# Fitting a minibinder to the helices of FliT

The surface this binder covers is almost entirely helical, with oily side chains lying among polar and charged ones. It belongs to the flagellar protein FliT from Clostridium, possibly just one domain of it. The binder has 66 residues, arranged as two helices joined by a loop.

Target sequence: MDEELQKYLECLKKYTVQMIFALKNDNIDDFEINLNKRTQTINEIRSFDFEKSEFKKKCEELDIISINNELSKITNEKREEVKVKILELKKAQNANNAYQTNFNVSNIFSKKV

Starting binder: DDEDDWEEILALLQFFKKKAKAAEGKEDEEEEEEDEEFETLFELLDALLRGALKHIRRLLRKERRQ

Predicted starting complex, target first:
Amino acid sequence: MDEELQKYLECLKKYTVQMIFALKNDNIDDFEINLNKRTQTINEIRSFDFEKSEFKKKCEELDIISINNELSKITNEKREEVKVKILELKKAQNANNAYQTNFNVSNIFSKKV
Amino acid sequence: DDEDDWEEILALLQFFKKKAKAAEGKEDEEEEEEDEEFETLFELLDALLRGALKHIRRLLRKERRQ
């Protein structure tokens, strides 16, 4: 009976969902915690001796592929969001250099949208 | 500095794109999804997520510093 495989796939899905939630709340610490648990779960699944067709079937039944795709998407979106912020900081720094003034650096650090 | 962090993320992304593209090039023919590749996709996503985590943390540290 493959209830062990089912249990681990449910854990994988749970950690994946929690990672998505963590990114939406900008909680990078929770993202990392659940990523580590997800990795451990993947390693445990690899140690199972299971039929390949049953593994694929259970992943489809639990929507594992769909939730993995959502995680990949939201992680990419967060990465692009941070990349844009860094480019905006560089752009502000270049304008500052053009003026050659003794600006207070904290004027640039204000929190941004 | 900031460009170095970004280049690290791009390198990781290109590395995993190459691995995914090689696998997807064969899937064009039929749903010949090989179950070994299914498990490999889990590992590939895991590595991508770890690379993204590392870059996000680096960028957030730089934002705090500024």

Every structure and outcome here is computed, and none is measured. Each variant makes one or more swaps in the binder and is compared with the parent, the best design so far. The first parent is the starting binder, which the prediction cannot place reliably on FliT.

## Along the binder's second helix

Problem: What does swapping isoleucine 56 to threonine do?

Solution: Predicted affinity is lower. A hydrocarbon side chain becomes smaller and more polar, but neither design docks convincingly, so no contact explains the loss.

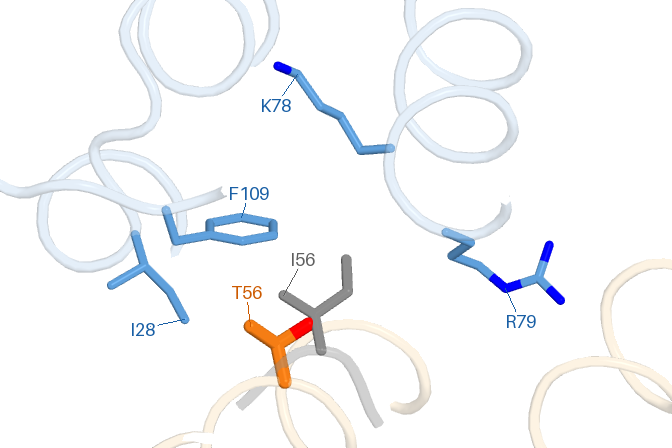
Isoleucine 56 to threonine near target Ile28, Lys78 and Arg79, with the old side chain gray, the new one orange and target residues blue. These views use one predicted model apiece and draw its polar contacts as dashes; only those that persist from model to model count as bonds in the text.

Problem: How does phenylalanine 42 to arginine fare?

Solution: The modelled interface deteriorates. Placement is uncertain before and after, so it is only a guess that this position prefers an oily ring to a charge.

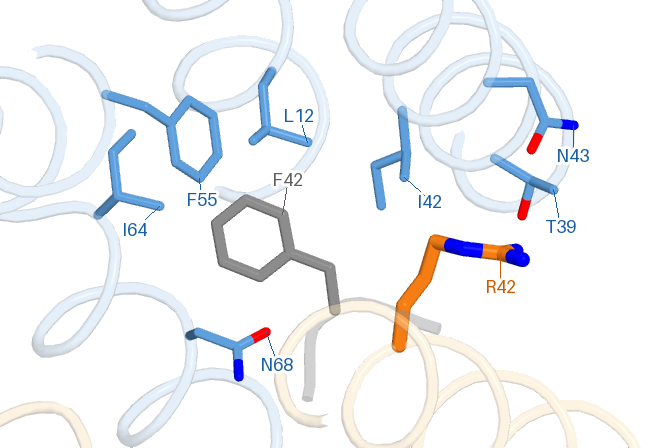
Phenylalanine 42 to arginine, with target Leu12, Ile42 and Ile64.

Problem: What about leucine 49 to asparagine?

Solution: This is a predicted loss, again with no dependable contacts to compare. Asparagine is more polar than leucine and less suited to a helix, and either could matter.

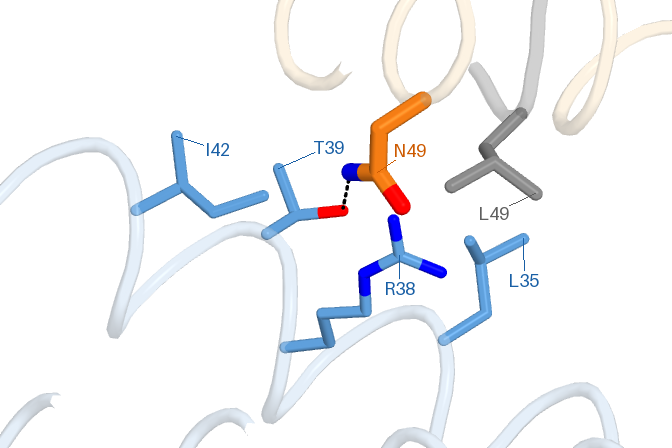
Leucine 49 to asparagine by target Leu35 and Arg38, with the old binder laid onto the new pose.

Problem: What happens when a charge is removed, with arginine 57 to methionine?

Solution: Predicted affinity decreases. The binder still has no settled position, which leaves the cause open. The starting design remains the parent.

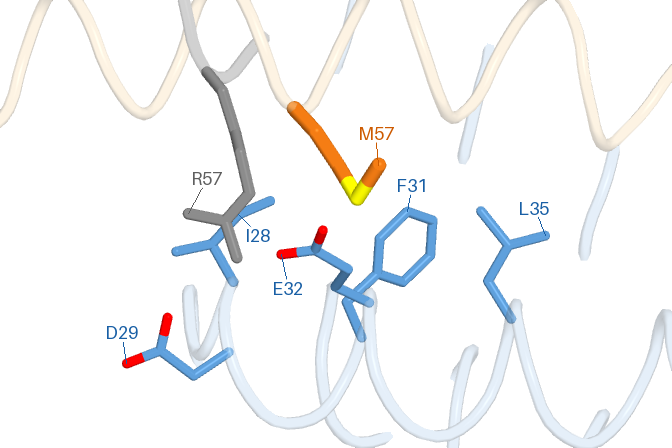
Arginine 57 to methionine, with target Ile28, Asp29 and Glu32.

## Both helices and the loop between them

Problem: On the first helix, what follows from lysine 17 to phenylalanine?

Solution: Predicted affinity is far higher, and this variant becomes the parent. The binder now docks in a defined way, with its Phe17 against target Ile65, Asn68 and Asn69. A rigid, nonpolar ring can cover the isoleucine and lie along the amides, which plausibly provides an anchor that the flexible, charged lysine does not.

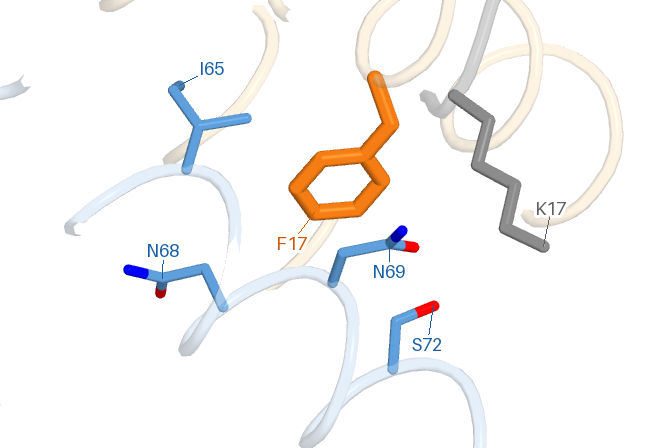
Lysine 17 to phenylalanine by target Ile65, Asn68 and Asn69, with the old binder laid onto the new pose.

Problem: How do glutamate 24 to serine in the loop, and phenylalanine 42 to tyrosine and glutamate 43 to glutamine in the second helix, act together?

Solution: The modelled interface deteriorates sharply, and the docking becomes uncertain. In the parent, Glu24 rests on target Glu60, Phe42 sits among target Leu12, Ile42 and Ile64, and Glu43 forms a salt bridge with target Arg46. A hydroxyl in that oily pocket could be costly, as could the missing charge, but the swaps cannot be judged separately.

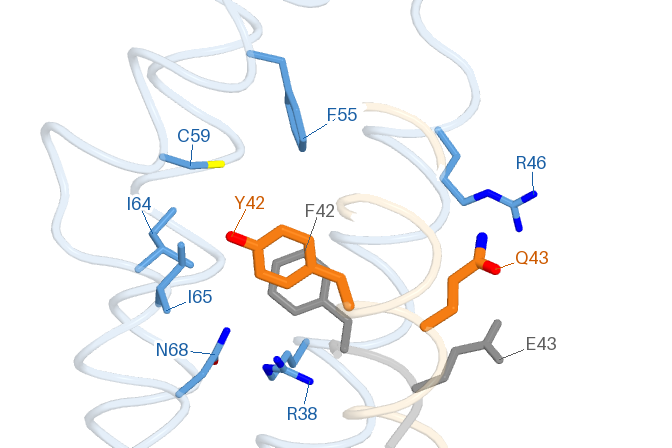
Phenylalanine 42 to tyrosine and glutamate 43 to glutamine, with target Arg46, Ile64 and Asn68.

Problem: Further along the second helix, what does leucine 48 to threonine bring?

Solution: It brings a large predicted loss. The binder's Leu48 leans on target Ser72, whereas threonine finds no lasting partner. The binder shifts, making some new contacts but losing its hydrogen bonds to target Ser66 and Lys56. Leucine may help hold the helices in their docking arrangement.

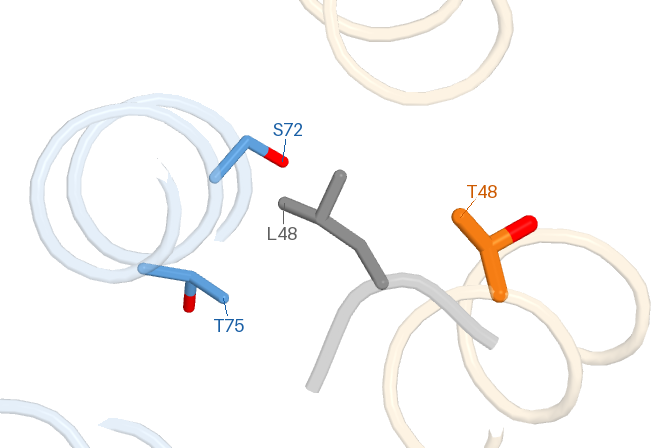
Leucine 48 to threonine, with target Ser72 and Thr75.

Problem: What comes of trimming one carbon, with isoleucine 56 to valine?

Solution: Predicted affinity is much lower. The parent's Ile56 touches target Ile28 and Lys78, while the variant has no reliable placement. Both valine and threonine are shorter than isoleucine, so reach may matter here as well as oiliness.

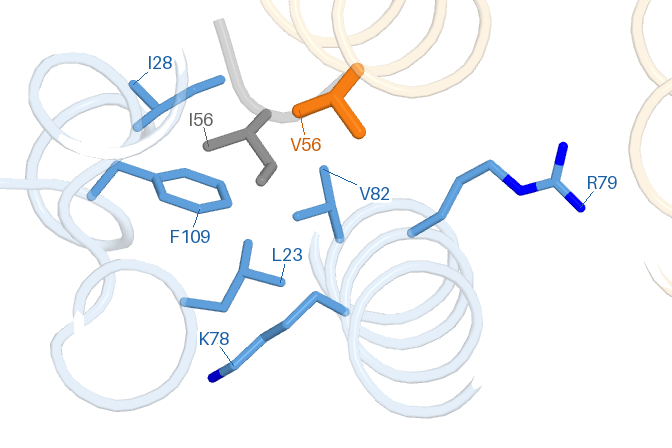
Isoleucine 56 to valine, with target Ile28, Lys78 and Val82.

Problem: What is the effect of pairing lysine 21 to glutamate, in the first helix, with leucine 48 to glycine?

Solution: Predicted affinity decreases steeply. With the docking now uncertain, the hydrogen bond from binder Lys21 to target Ser66 is no longer supported, nor is binder Leu48's contact with target Ser72. Glutamate cannot donate that bond, and glycine loosens helices, so either could be responsible.

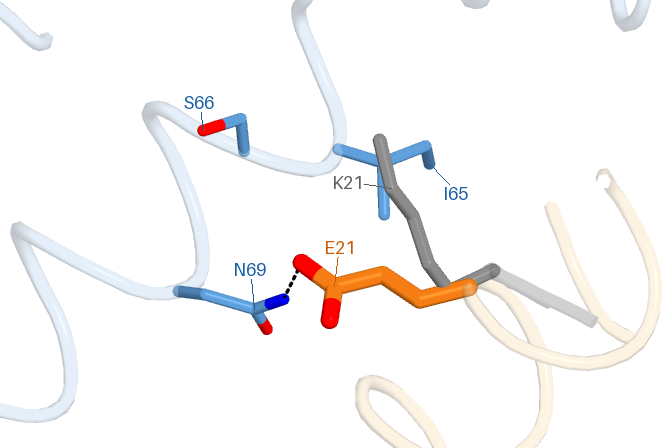
Lysine 21 to glutamate, with target Ile65, Ser66 and Asn69.

## The middle of the interface and its flanks

Problem: How does the second helix respond to phenylalanine 38 to isoleucine with glutamate 39 to phenylalanine?

Solution: The modelled interface improves, and both swaps carry forward. Binder Ile38 keeps the old ring's contacts with target Phe55 and Ile65 but gives up Cys59. Where binder Glu39 only grazes target Arg46, Phe39 nestles against Ile45, Arg46, Phe50 and Phe55. Covering this largely oily patch is a likely benefit, though neither swap is tested alone. Binder Leu48 also leaves target Ser72, so that contact seems dispensable.

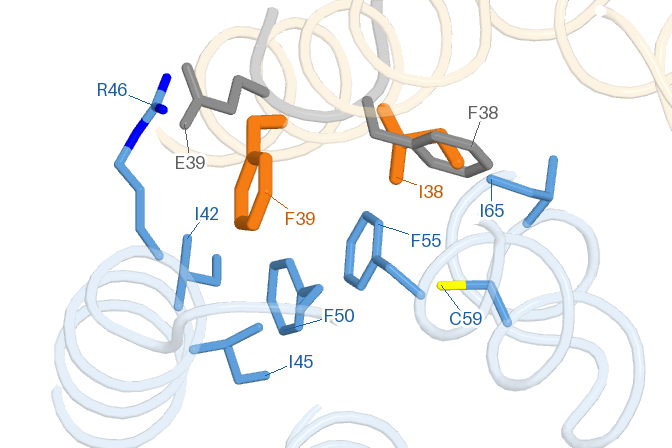
Phenylalanine 38 to isoleucine and glutamate 39 to phenylalanine, with target Ile45, Phe50, Phe55 and Ile65.

Problem: Back on the first helix, what does leucine 13 to phenylalanine change?

Solution: Predicted affinity increases, making this the new parent. The leucine just brushes target Ser72, while the ring lies against both Asn69 and Ser72, apparently filling spare room. Binder Phe17 gives up target Asn68 and Ser72, but binder Leu41 and Leu45 now reach target Ile65 and Leu71, respectively.

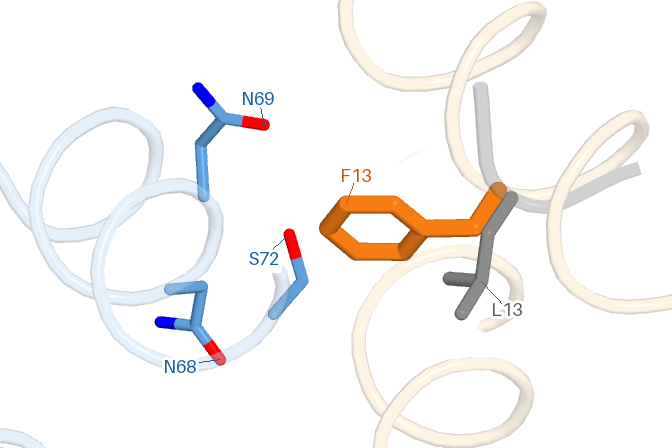
Leucine 13 to phenylalanine, with target Asn68, Asn69 and Ser72.

Problem: What results from glutamate 24 to glycine in the loop plus leucine 53 to proline in the second helix?

Solution: The predicted loss is large. Binder position 24 leaves target Glu60 and scarcely meets Lys56, and the loop's backbone hydrogen bond to Glu60 disappears. Binder Pro53 keeps neither of leucine's contacts with target Phe31 and Glu32. Proline disrupts helices and is a natural suspect, but glycine may contribute.

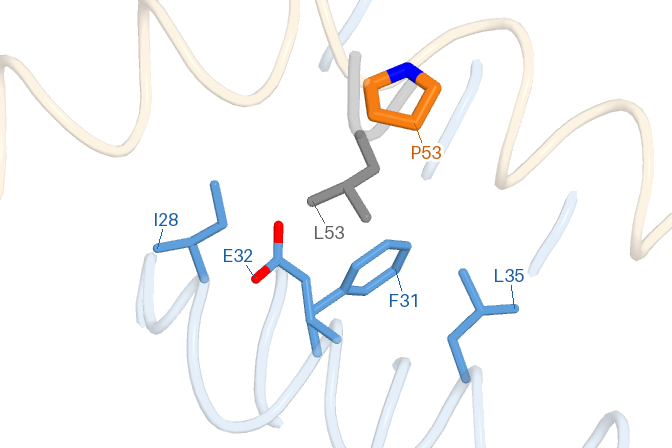
Leucine 53 to proline, with target Ile28, Phe31 and Glu32.

## The loop and the start of the second helix

Problem: Does it matter if the binder swaps glutamate 33 to aspartate?

Solution: Predicted affinity is essentially unchanged, and the parent stays. Neither residue contacts the target consistently, and the charge is the same.

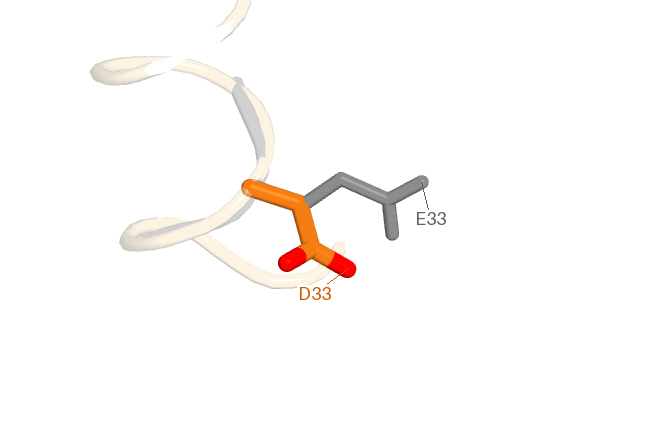
Glutamate 33 to aspartate, with no target residue close enough to draw.

Problem: What about glycine 25 to asparagine, glutamate 34 to glutamine and aspartate 35 to threonine together?

Solution: The modelled interface holds about level, so none carries forward. Binder position 25 keeps its backbone hydrogen bond to target Glu60, and Gln34 trades a salt bridge with target Lys56 for a hydrogen bond. Binder Thr35 adds target Phe50 and Lys52 to aspartate's contact with Phe55, while two contacts elsewhere lapse. Gains and losses may cancel.

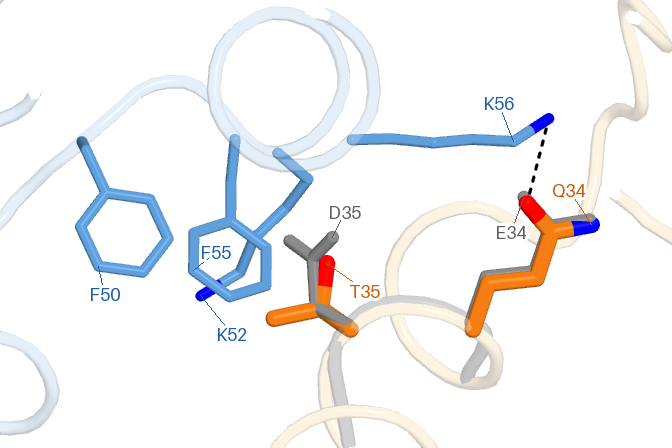
Glutamate 34 to glutamine and aspartate 35 to threonine, with target Phe50, Lys52, Phe55 and Lys56.

## Toward the ends of the helices

Problem: How does the first helix take tryptophan 6 to tyrosine, leucine 10 to methionine and alanine 20 to leucine?

Solution: Predicted affinity is far lower. Binder Trp6 hydrogen-bonds to target Asn76 and lies on Arg79, whereas Tyr6 bonds to Glu80 and lies on Arg79 and Lys83. Binder position 10 still only skims target Asn76, and position 20 moves from target Ile65 to Asn69. Binder Lys21 loses target Ile65 and Ser66, suggesting a displaced helix, though no single swap can be blamed.

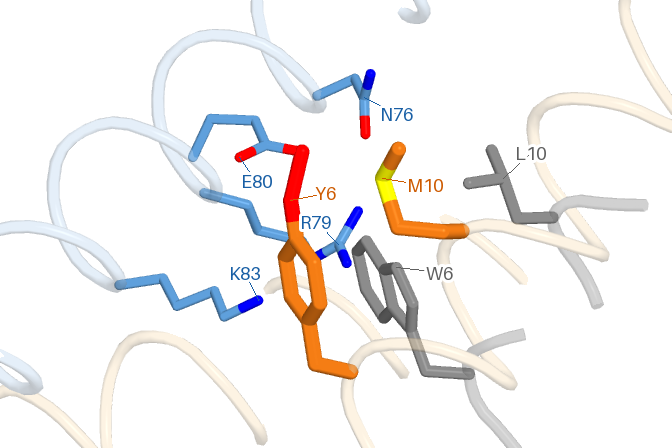
Tryptophan 6 to tyrosine and leucine 10 to methionine by target Asn76, Arg79 and Glu80, with the old binder laid onto the new pose.

Problem: In the second helix, what do aspartate 35 to valine, histidine 55 to glutamine and lysine 62 to methionine do?

Solution: They give a predicted gain, and all three enter the parent. Binder Val35 extends from target Phe55 to Phe50 and Lys52, and Met62 extends from target Ile86 to Leu89. Binder position 55 leaves target Arg79 and only grazes Val82 and Ile86. Replacing charges beside oily surfaces may help, but the credit cannot be divided: the earlier Thr35 variant reaches the same three residues with no net gain.

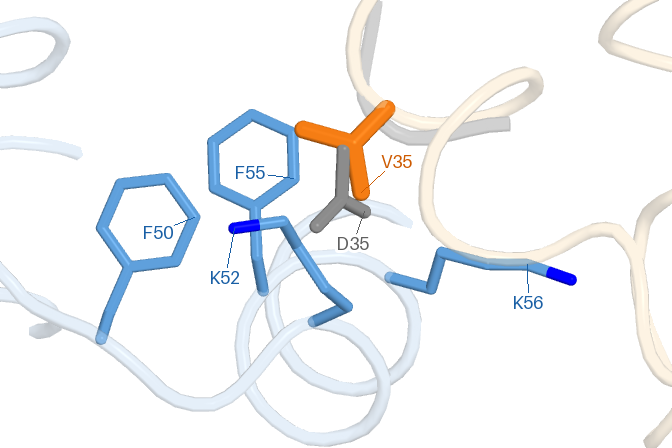
Aspartate 35 to valine, with target Phe50, Lys52 and Phe55.

Problem: On that same helix, how do glutamate 36 to glutamine and leucine 59 to aspartate fare?

Solution: Predicted affinity decreases. Binder Gln36 loses the salt bridge to target Arg46. Binder Asp59 drops leucine's contact with target Lys85 and puts a charge against nonpolar Val82 and Ile86. Either change could account for the decline.

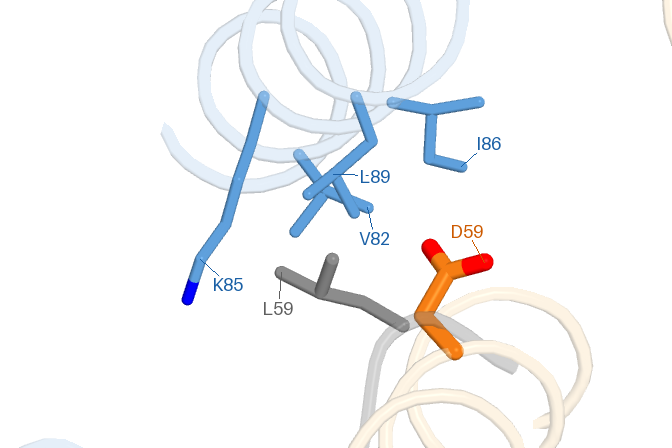
Leucine 59 to aspartate, with target Val82, Lys85 and Ile86.

Problem: What does alanine 20 to leucine do on its own?

Solution: Predicted affinity is about the same, and the parent stays. Both side chains touch target Ile65, while binder Glu24 loses its hold there. The earlier three-swap loss therefore probably involves binder position 6 or 10, or the combination, although the parent differs somewhat.

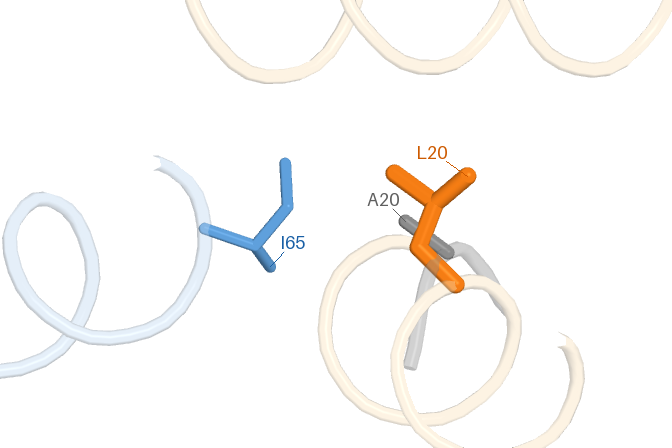
Alanine 20 to leucine, with target Ile65.

## The whole interface

The best design carries Phe13, Phe17, Ile38, Phe39, Val35, Gln55 and Met62. Its predicted affinity is far higher than that of the starting binder, and its interface is modelled with confidence.

Final binder: DDEDDWEEILALFQFFFKKAKAAEGKEDEEEEEEVEEIFTLFELLDALLRGALKQIRRLLRMERRQ

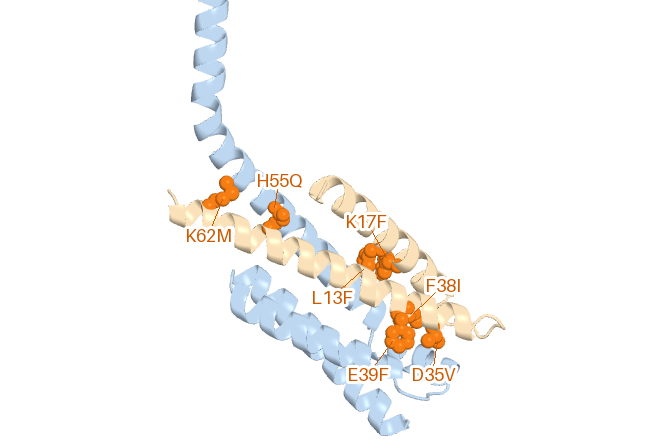
The final complex, with the target pale blue, the binder pale orange and side chains that differ from the start as orange spheres.

The predictions most clearly favor aromatic rings at binder positions 13 and 17, over target Ile65, Asn69 and Ser72, since each helps on its own. They also favor nonpolar side chains at binder positions 35, 38 and 39 around target Phe55, and at 59 and 62 beside target Ile86, though that evidence comes from grouped swaps.

The favored design keeps binder Phe42, Leu49 and Leu53 against oily target surfaces, along with Leu48 and the full length of Ile56. Its polar links include binder Trp6 to target Asn76, Lys21 to target Ser66, Glu36 and Glu43 to target Arg46, and Arg57 to target Asp29 and Glu32. Binder positions 20 and 33 tolerate the swaps tried.

The predictions argue against shortening the nonpolar side chains at binder positions 48 and 56, placing polar groups in the oily core, removing salt bridges to target Arg46, or putting glycine or proline inside the second helix, with the last two cautions resting on grouped swaps alone.